# Side-chain edits in a minibinder against a Vibrionaceae pili assembly chaperone

The target is a pili assembly chaperone N-terminal domain-containing protein from Vibrionaceae.

Target sequence: MKKQIYVFLLTLIFPFHLSAFELFPMVNFFSDHGKDSSGFFKITNASLQPLPVEIEVRKRQVTGEESEVLIESADIFVFPPQALIAPGASQTIKIQYIGSPKEIAESYRLIVSQLPLKDEMGSDSIQMLFRIGGLVFVSPNKVNETVKSQLSTNENNQSVLMIDNVGNSIVDVSKQTWNVSLDDKKYTWKWSDIEPFISLQYLVPGQSASLLVSDLTQ

Starting binder sequence: MKKKDDYYEMYVIVKPDKKGETKEIPGVELRSKEEALKLAKLIKEFLKGKKDPKDLAAFIEEYKEER

Predicted starting complex, target first:
């Protein structure tokens, strides 16, 4: 009897519509020079409580189709580095590329981390905190967008469509159309056909993505 | 299907009783906001049944291994 009351009350206390803060945009594109080398993000606190955050930018090294390593970098200036965002309010974040001229496009993560409250009298000793990472692309003055595709066979003798960014700029896969011939059949695939089966929309120079052909042909 | 372009992480801060030292349980990289909300709900339900922070750390590690 008492256990049912406790479980019911605790379930009612945890709001089902509680959401983390929001970052907009989640993806942004910059030049390595000029007026397009700076821009803004916005953090929105949709909750009823103050939101302390720390903001940083790290260089993103793509290490595989679905893997990355984030390293410290001084290439991008971010302001402010910390903020306390009132309930229902927004915080504008300015970023500026201040690194060397680029020969190839590179990516960074704008990381917004919720900060813990250091001293809460009478509160529980457990806090759950969220971190959101936005994508920041910085491109050189001269861009060469070149994407290649080819059919290959994986270790399990399955046909695979390989997509390779062989240029110096960012490839947006959602803007591509793929014409493929297989077993005397011709296929034309668009983003709507491949989106459910690919983990990436954006490919940095040298990055590849792969798709099982069986997923695309039903 | 997951989208690797998005980056979400949830992590937990736990205070040990006596010394006031803060212990951070390593975060869980998540594929979406919806997954983050689901994990937060699972942790809350876990705490209703058990309140030992040491058991929470093990729970988080099990979740990480099953992803």
């Amino acid at each position: 009897m008492k256990k049912q009351i406790y479980v019911f009350l605790l379930t009612l206390i945890f709001p089902f519509h509680l959401s983390a803060f929001e970052l907009f945009p989640m993806v942004n594109f910059f030049s390595d020079h000029g007026k397009d080398s700076s821009g803004f993000f916005k953090i929105t606190n949709a909750s009823l409580q103050p939101l302390p955050v720390e903001i940083e930018v790290r260089k993103r090294q793509v290490t595989g189709e679905e893997s990355e390593v984030l390293i410290e970098s001084a290439d991008i200036f971010v302001f402010p580095p910390q903020a306390l965002i009132a309930p229902g309010a927004s915080q504008t974040i300015k970023i500026q590329y201040i690194g060397s001229p680029k020969e190839i496009a590179e990516s960074y993560r704008l990381i917004v981390s919720q900060l813990p409250l250091k001293d809460e009298m009478g509160s529980d000793s457990i806090q759950m905190l969220f971190r959101i990472g936005g994508l920041v692309f910085v491109s050189p003055n001269k861009v060469n967008e070149t994407v290649k595709s080819q059919l290959s066979t994986n270790e399990n003798n399955q046909s695979v469509l390989m997509i390779d960014n062989v240029g110096n700029s960012i490839v947006d896969v959602s803007k591509q159309t793929w014409n493929v011939s297989l077993d005397d059949k011709k296929y034309t695939w668009k983003w709507s056909d491949i989106e459910p089966f690919i983990s990436l929309q954006y490919l940095v120079p040298g990055q590849s993505a792969s798709l099982l052909v069986s997923d695309l042909t039903q | 299907m997951k989208k690797k372009d998005d980056y979400y992480e949830m992590y937990v801060i736990v205070k040990p009783d006596k010394k006031g030292e803060t212990k951070e349980i390593p975060g869980v990289e998540l594929r979406s906001k919806e997954e983050a909300l689901k994990l937060a709900k699972l942790i809350k339900e876990f705490l209703k049944g058990k309140k030992d922070p040491k058991d929470l750390a093990a729970f988080i590690e099990e979740y990480k291994e099953e992803r």

All structures and binding effects described here are computational predictions, and none has been measured experimentally.

## Asp17Lys

Replacing the binder's Asp17 with lysine leaves predicted affinity about the same. The aspartate lies in a loop and has no consistent contact with the target. The variant cannot be placed reliably, so the lysine's partners are unknown. The starting design remains the template, meaning the best design so far, on which each variant is built and against which it is judged.

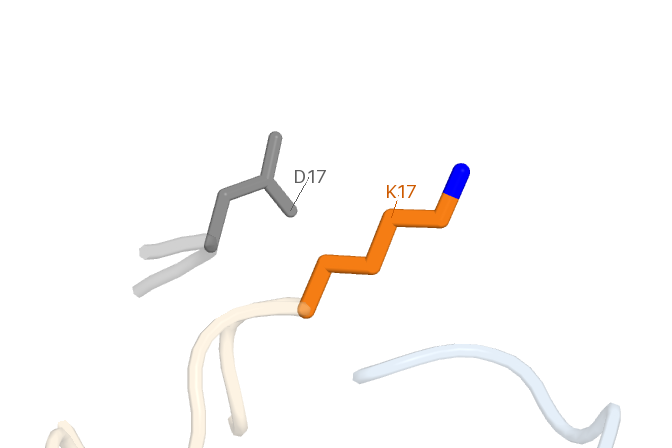
Asp17Lys, with the variant overlaid on the earlier pose and no target residue near enough to draw; close-ups show old side chains in gray, new ones in orange and target residues in blue. Each close-up shows one of several predicted models, with close polar atoms joined by dashes; only those that persist from model to model count as bonds in the text.

## Lys3Ala

Predicted affinity is essentially unchanged by Lys3Ala. In the binder's N-terminal loop, Lys3 forms a salt bridge with target Glu195. Alanine instead rests against target Glu66 and Ser67, with a backbone hydrogen bond to Glu66. One set of contacts may compensate for the other, and the edit is not kept.

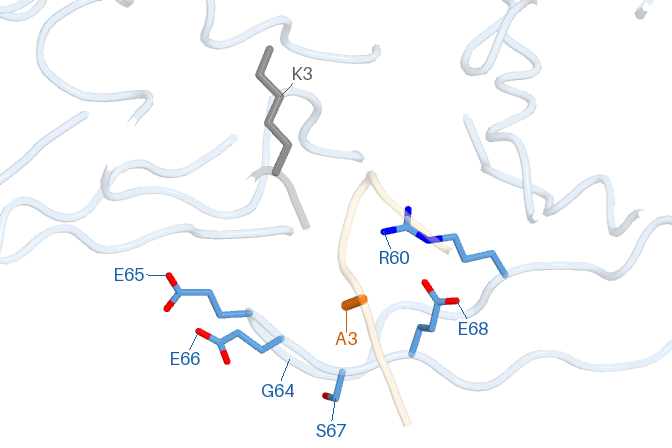
Lys3Ala beside target Glu66 and Ser67, with the old binder overlaid on the new pose.

## Tyr11Asp

With Tyr11Asp, predicted affinity is much higher. Tyr11, in the binder's first strand, lies against target Leu129 and Arg131 and hydrogen-bonds to the backbone of Gln114. Aspartate gives up these side-chain contacts, retains the backbone pairing with Leu129 and forms a salt bridge with Arg131. A carboxylate appears to suit this positively charged neighbor better than an aromatic ring does. Binder Asp5 also gains contact with target Gln201 and Tyr202. This variant becomes the template.

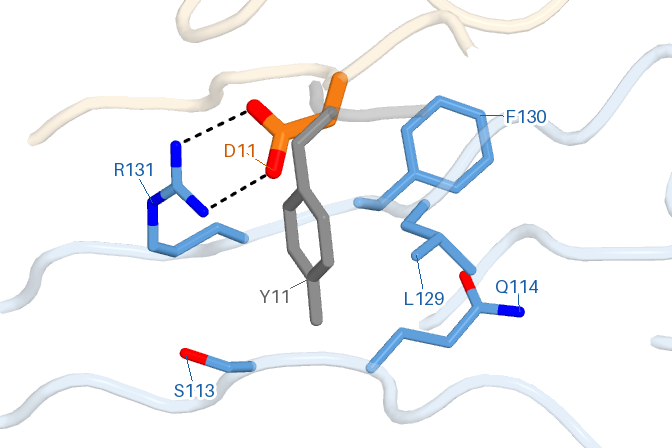
Tyr11Asp with target Gln114, Leu129 and Arg131.

## Met10Leu

Met10Leu gives lower predicted affinity. Both residues sit in the first strand and touch target Met128 and Phe130, so the direct contacts do not explain the decline. Branched leucine may fit this hydrophobic patch less comfortably than flexible methionine, and binder Leu30 does lose its contact with Phe130. Met10 is retained.

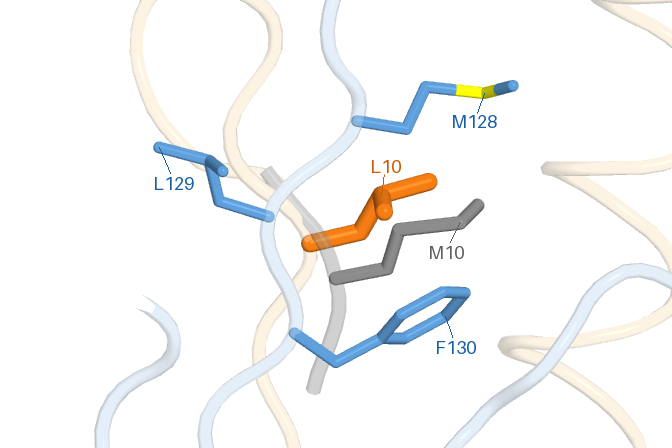
Met10Leu with target Met128, Leu129 and Phe130.

## Lys2Ile and Val12Leu

When Lys2Ile and Val12Leu are combined, predicted affinity is much lower. In the template, loop residue Lys2 only grazes target Glu66, Ile198 and Ser199, while strand residue Val12 rests against target Met128. The variant has no reliable modelled placement, so the new contacts cannot be read and the loss cannot be assigned to either edit. Both are discarded.

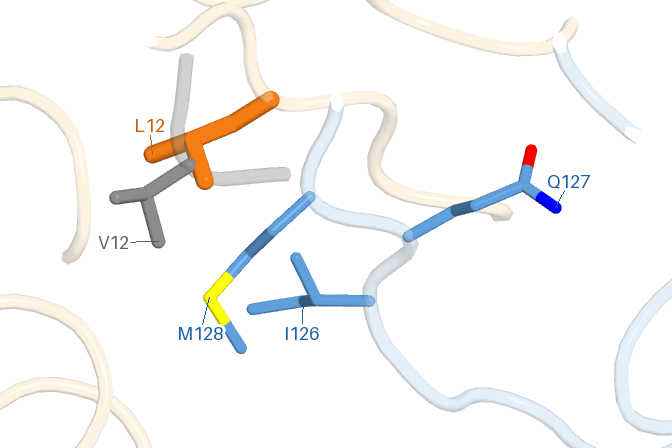
Val12Leu with target Ile126, Gln127 and Met128.

## Glu9Gly and Lys15Leu

Predicted affinity falls sharply with Glu9Gly and Lys15Leu, both in the first strand. Glycine preserves the backbone pairing with target Arg131 but removes the salt bridge to it, and glycine generally favors strands poorly. Leu15 still pairs with the backbone of target Ser125 and now touches Met121, Ser125 and Gln127, but lacks a further hydrogen bond that the Lys15 backbone makes to Ser125. Either edit could be responsible, and neither is kept.

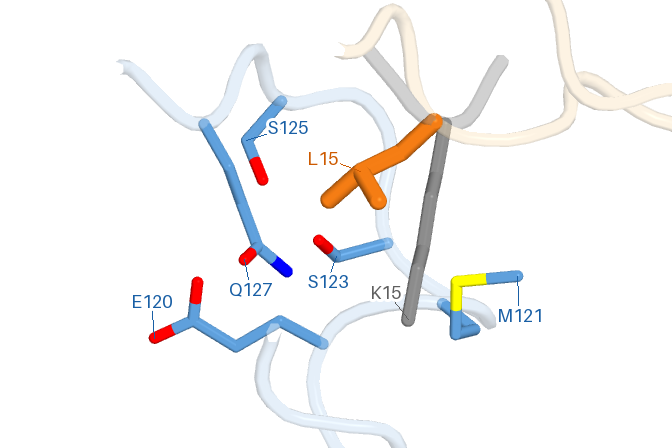
Lys15Leu with target Met121, Ser125 and Gln127, the old binder overlaid on the new pose.

## Ser32Thr

The conservative edit Ser32Thr lowers predicted affinity. Neither residue makes lasting contact with the target from this loop position. Elsewhere, binder Val12 and Lys44 lose contact with target Met128, and binder Leu37 with target Ala20. The added methyl group may shift the helix that follows, although this is only an inference. The template keeps its serine.

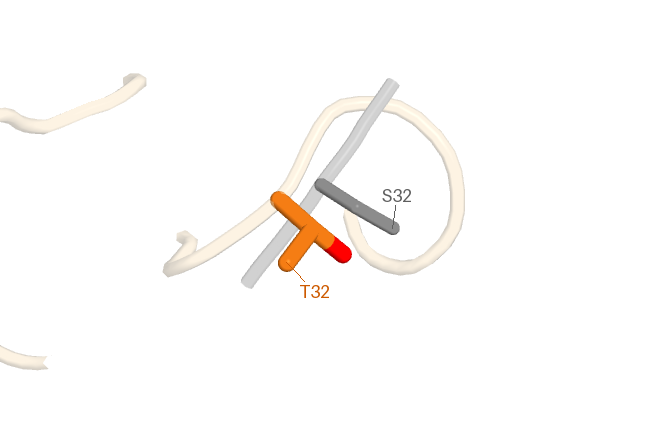
Ser32Thr, with no target residue near enough to draw.

## Val14His

Val14His makes no appreciable difference to predicted affinity. Valine, in the first strand, merely brushes target Ser125, whereas the larger histidine reaches Ile126. The new contact brings no net benefit, perhaps because others are lost, including that of binder Lys33 with target Glu22. The template is unchanged.

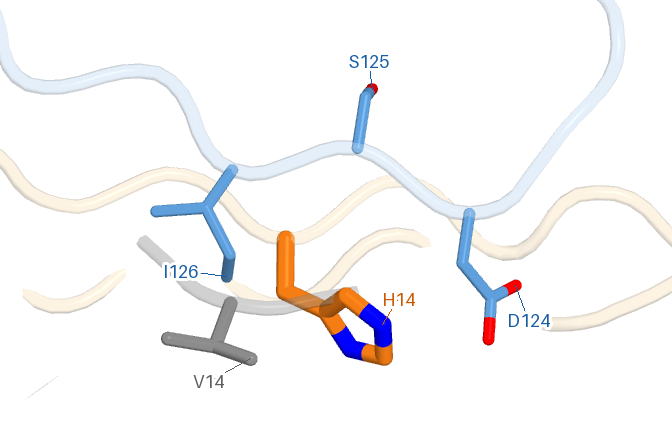
Val14His with target Asp124, Ser125 and Ile126.

## Leu47Phe

Predicted affinity holds steady with Leu47Phe. From the binder's first helix, leucine and phenylalanine both lie against target Ile126. Either hydrophobic side chain seems able to cover it, with no evident advantage from the ring, and Leu47 stays.

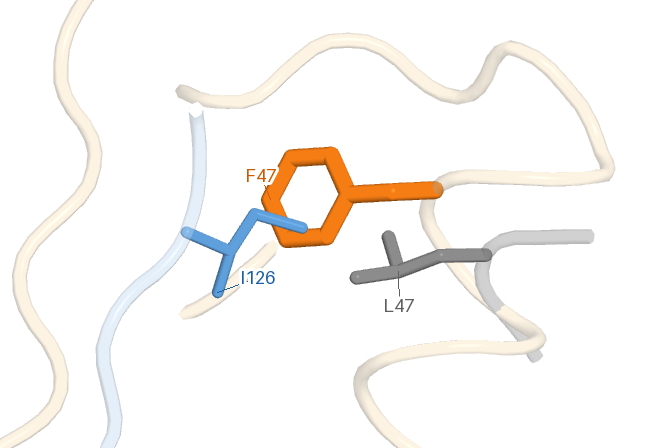
Leu47Phe with target Ile126.

## Lys33Glu

The charge reversal Lys33Glu leaves predicted affinity much as it was. Lys33, in the first helix, touches target Ala20 and forms a salt bridge with Glu22. Glutamate loses both interactions and makes only marginal contact with Ser19. The salt bridge therefore seems to contribute little, as is common for ion pairs exposed to water. The edit is not adopted.

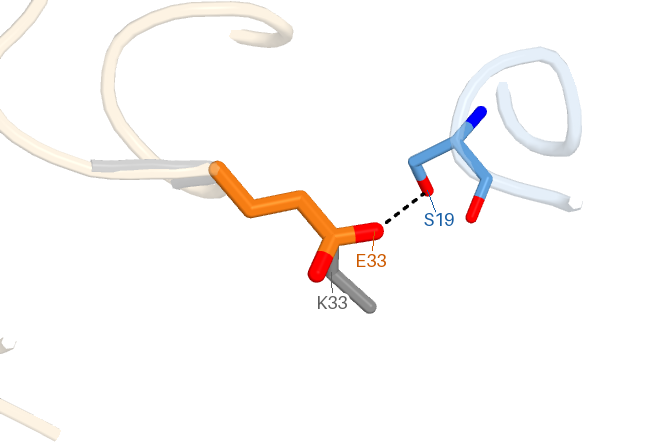
Lys33Glu near target Ser19, with the old binder overlaid on the new pose.

## Lys15Leu

On its own, Lys15Leu results in much lower predicted affinity. Leucine keeps the backbone pairing with target Ser125 and touches Gln127, but the additional hydrogen bond to Ser125 is again missing. These polar surroundings plausibly favor a long, charged side chain over a branched hydrophobic one. Lys15Leu is thus sufficient for a large loss like the one seen alongside Glu9Gly, whose own effect remains unknown. Lys15 is retained.

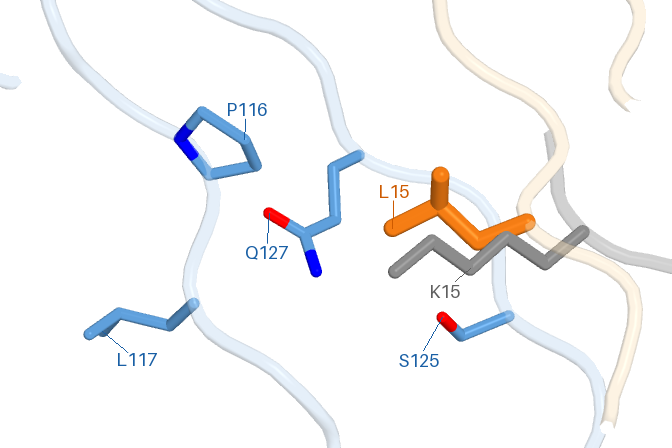
Lys15Leu with target Ser125 and Gln127, the old binder overlaid on the new pose.

## Met1Lys

Predicted affinity is higher with Met1Lys. Neither residue holds a stable contact with the target in this comparison, so direct interactions do not account for the gain. Further along the loop, binder Tyr7 gains contact with target Arg131 and Ile132, which may reflect a resettling of the N-terminus. The new template carries Lys1 and Asp11.

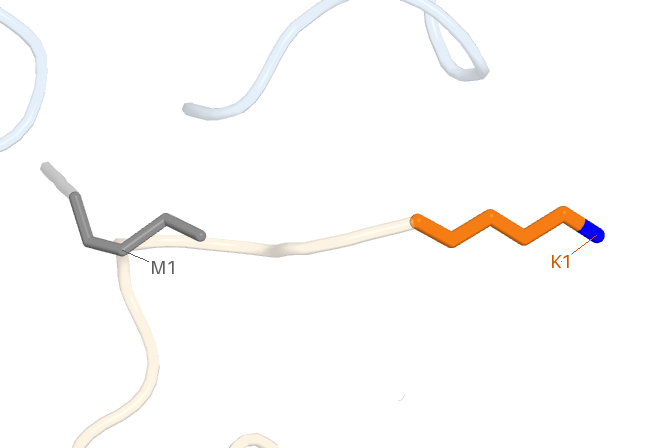
Met1Lys, with the old binder overlaid on the new pose and no target residue near enough to draw.

## Lys4Ile and Asp17Lys

Together, Lys4Ile and Asp17Lys raise predicted affinity. Like lysine, Ile4 touches target Glu66 and pairs with the backbone of Ser199. It adds contacts with Ser67 and Leu200 and a hydrogen bond from its backbone to Arg109, while neighboring binder Lys3 settles against target Trp191, Ile198 and Leu200. Isoleucine may anchor the loop through its nonpolar contact with Leu200.

In this template, Asp17 already touches target Ser123 and Asp124. Lys17 extends the contact to Gly122, adds a hydrogen bond from its backbone to Asp124 and removes a negative charge near that acidic residue. Asp17Lys alone was neutral, but in a different background, so the gain belongs to the pair. Both edits enter the template.

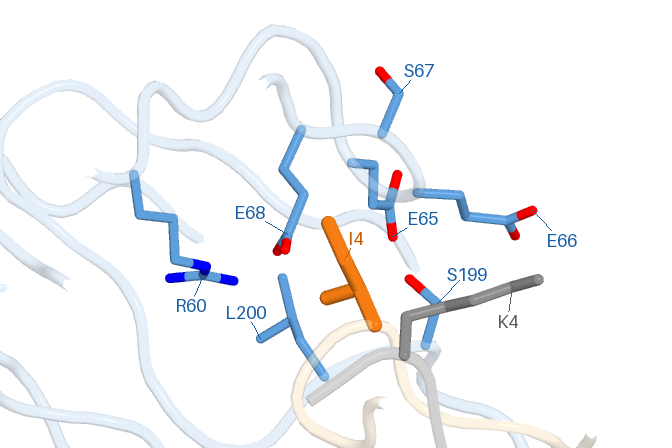
Lys4Ile with target Glu66, Ser67, Ser199 and Leu200.

## Ile13Phe

Ile13Phe leads to far lower predicted affinity. The strand keeps its backbone pairing with target Gln127, and the ring even adds contact with Leu129, so the contacts offer no clear explanation. The compact, β-branched isoleucine may support the paired strands better than a bulky ring does. Ile13 remains in place.

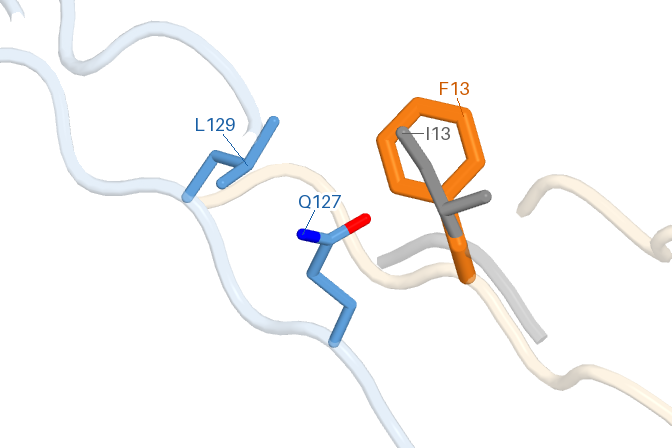
Ile13Phe with target Gln127 and Leu129.

## Ile13Phe and Leu37Glu

Predicted affinity is also far lower when Ile13Phe is joined by Leu37Glu. Phe13 again pairs with target Gln127 and touches Leu129. In the first helix, Glu37 retains leucine's contact with target Leu18, though it places a charge beside a nonpolar side chain. Binder Lys15 also loses a salt bridge with target Asp119. Since Ile13Phe alone causes a large loss, the effect of Leu37Glu is unresolved. Neither edit is carried forward.

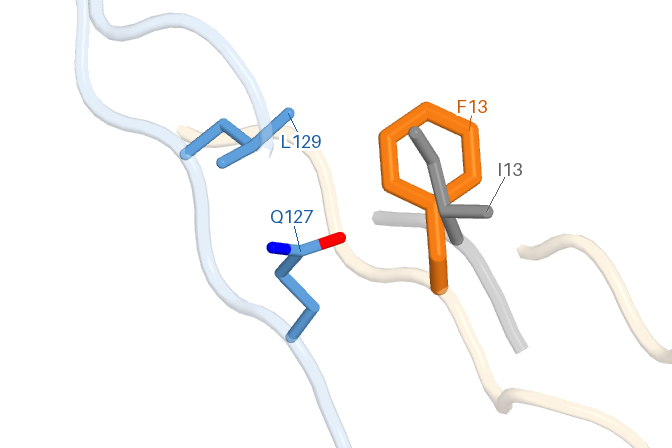
Ile13Phe, in the variant that also carries Leu37Glu, with target Gln127 and Leu129.

## Asp5Ser and Asp11Glu

The pair Asp5Ser and Asp11Glu lowers predicted affinity substantially. Loop residue Asp5 touches target Leu135, Leu200 and Gln201 and hydrogen-bonds to the backbone of Gln201 and Tyr202. Serine loses all of this, keeping only the hydrogen bond from its own backbone to Arg109, and binder Lys3 leaves target Trp191, Ile198 and Leu200. Glu11, by contrast, preserves the pairing with Leu129 and the salt bridge with Arg131. The contacts point toward position 5, but the edits are not tested separately. Both aspartates are retained.

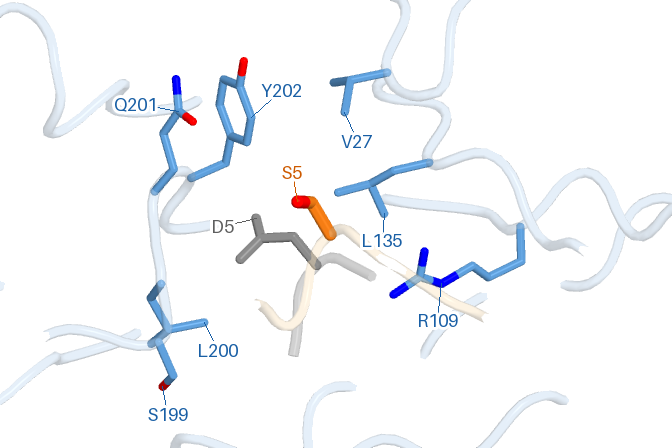
Asp5Ser with target Arg109, Leu135, Leu200, Gln201 and Tyr202.

## Lys33Thr

No meaningful change in predicted affinity follows from Lys33Thr. Threonine still touches target Glu22 from the first helix but cannot form lysine's salt bridge. As with Lys33Glu, that ion pair appears dispensable. The template stays as it is.

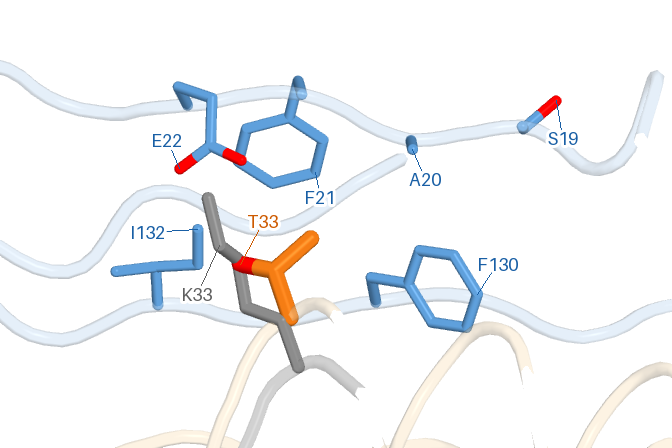
Lys33Thr with target Ala20, Phe21 and Glu22.

## Asp6Arg

With Asp6Arg, predicted affinity is lower. Asp6, in the N-terminal loop, has only slight contact with target Arg109. Arginine reaches Met26 and Val27 and hydrogen-bonds to Gln201, but binder Lys3 loses contact with target Trp191, Ile198 and Leu200. A positive charge near Arg109, or displacement of the loop, may outweigh the added contacts. The edit is discarded.

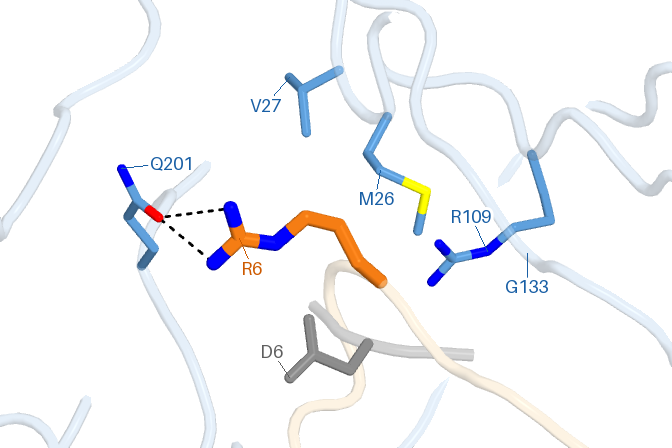
Asp6Arg with target Met26, Val27, Arg109 and Gln201.

## The final design and the target's preferences

The best design carries Met1Lys, Lys4Ile, Tyr11Asp and Asp17Lys. Its predicted affinity is much higher than that of the starting binder, and its interface is modelled with confidence.

Final binder sequence: KKKIDDYYEMDVIVKPKKKGETKEIPGVELRSKEEALKLAKLIKEFLKGKKDPKDLAAFIEEYKEER

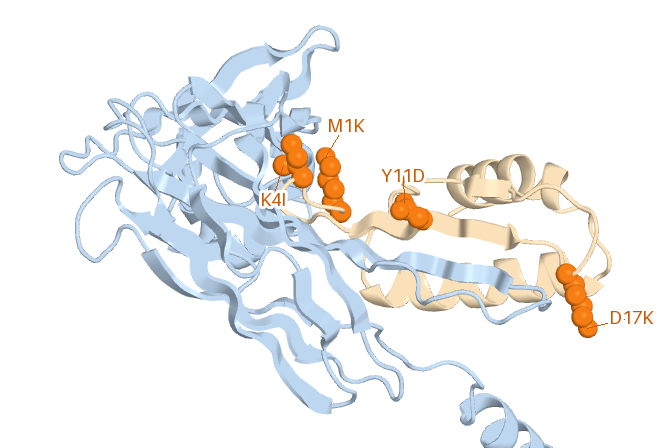
The final complex, with the target in pale blue, the binder in pale orange and side chains that differ from the start as orange spheres.

The predictions favor an extended binder segment whose backbone, at positions 7, 9, 11, 13 and 15, pairs with target Gly133, Arg131, Leu129, Gln127 and Ser125, respectively. On one face, acidic side chains meet Arg131: Glu9 and, with the clearest benefit, Asp11. That face also favors isoleucine at 13 and lysine at 15, which forms a salt bridge with target Asp119 in the final model. On the other face, binder Tyr8, Met10 and Val12, together with helix residues Ala36, Ala40 and Leu47, supply nonpolar cover for target Ile126, Met128, Phe130 and Ile132.

The N-terminal loop provides a further anchor. Its favored form has Ile4 against target Leu200, Asp5 bonded to the backbone of Gln201 and Tyr202, and the Tyr7 ring against Leu70, Arg109 and Ile111. In the final model, Lys1 and Lys3 form salt bridges with target Glu66 and Glu195. Beyond the strand, Lys17 lies beside target Asp124, though its benefit appears only in combination with Ile4.

The predictions argue most strongly against phenylalanine at 13 and leucine at 15, and also against arginine at 6, leucine at 10 and threonine at 32. Positions 14, 33 and 47 tolerate the alternatives tried. Overall, they favor side chains that match the local charge and preserve the fit of the strand and loop, while extra contacts alone are a poor guide to predicted affinity.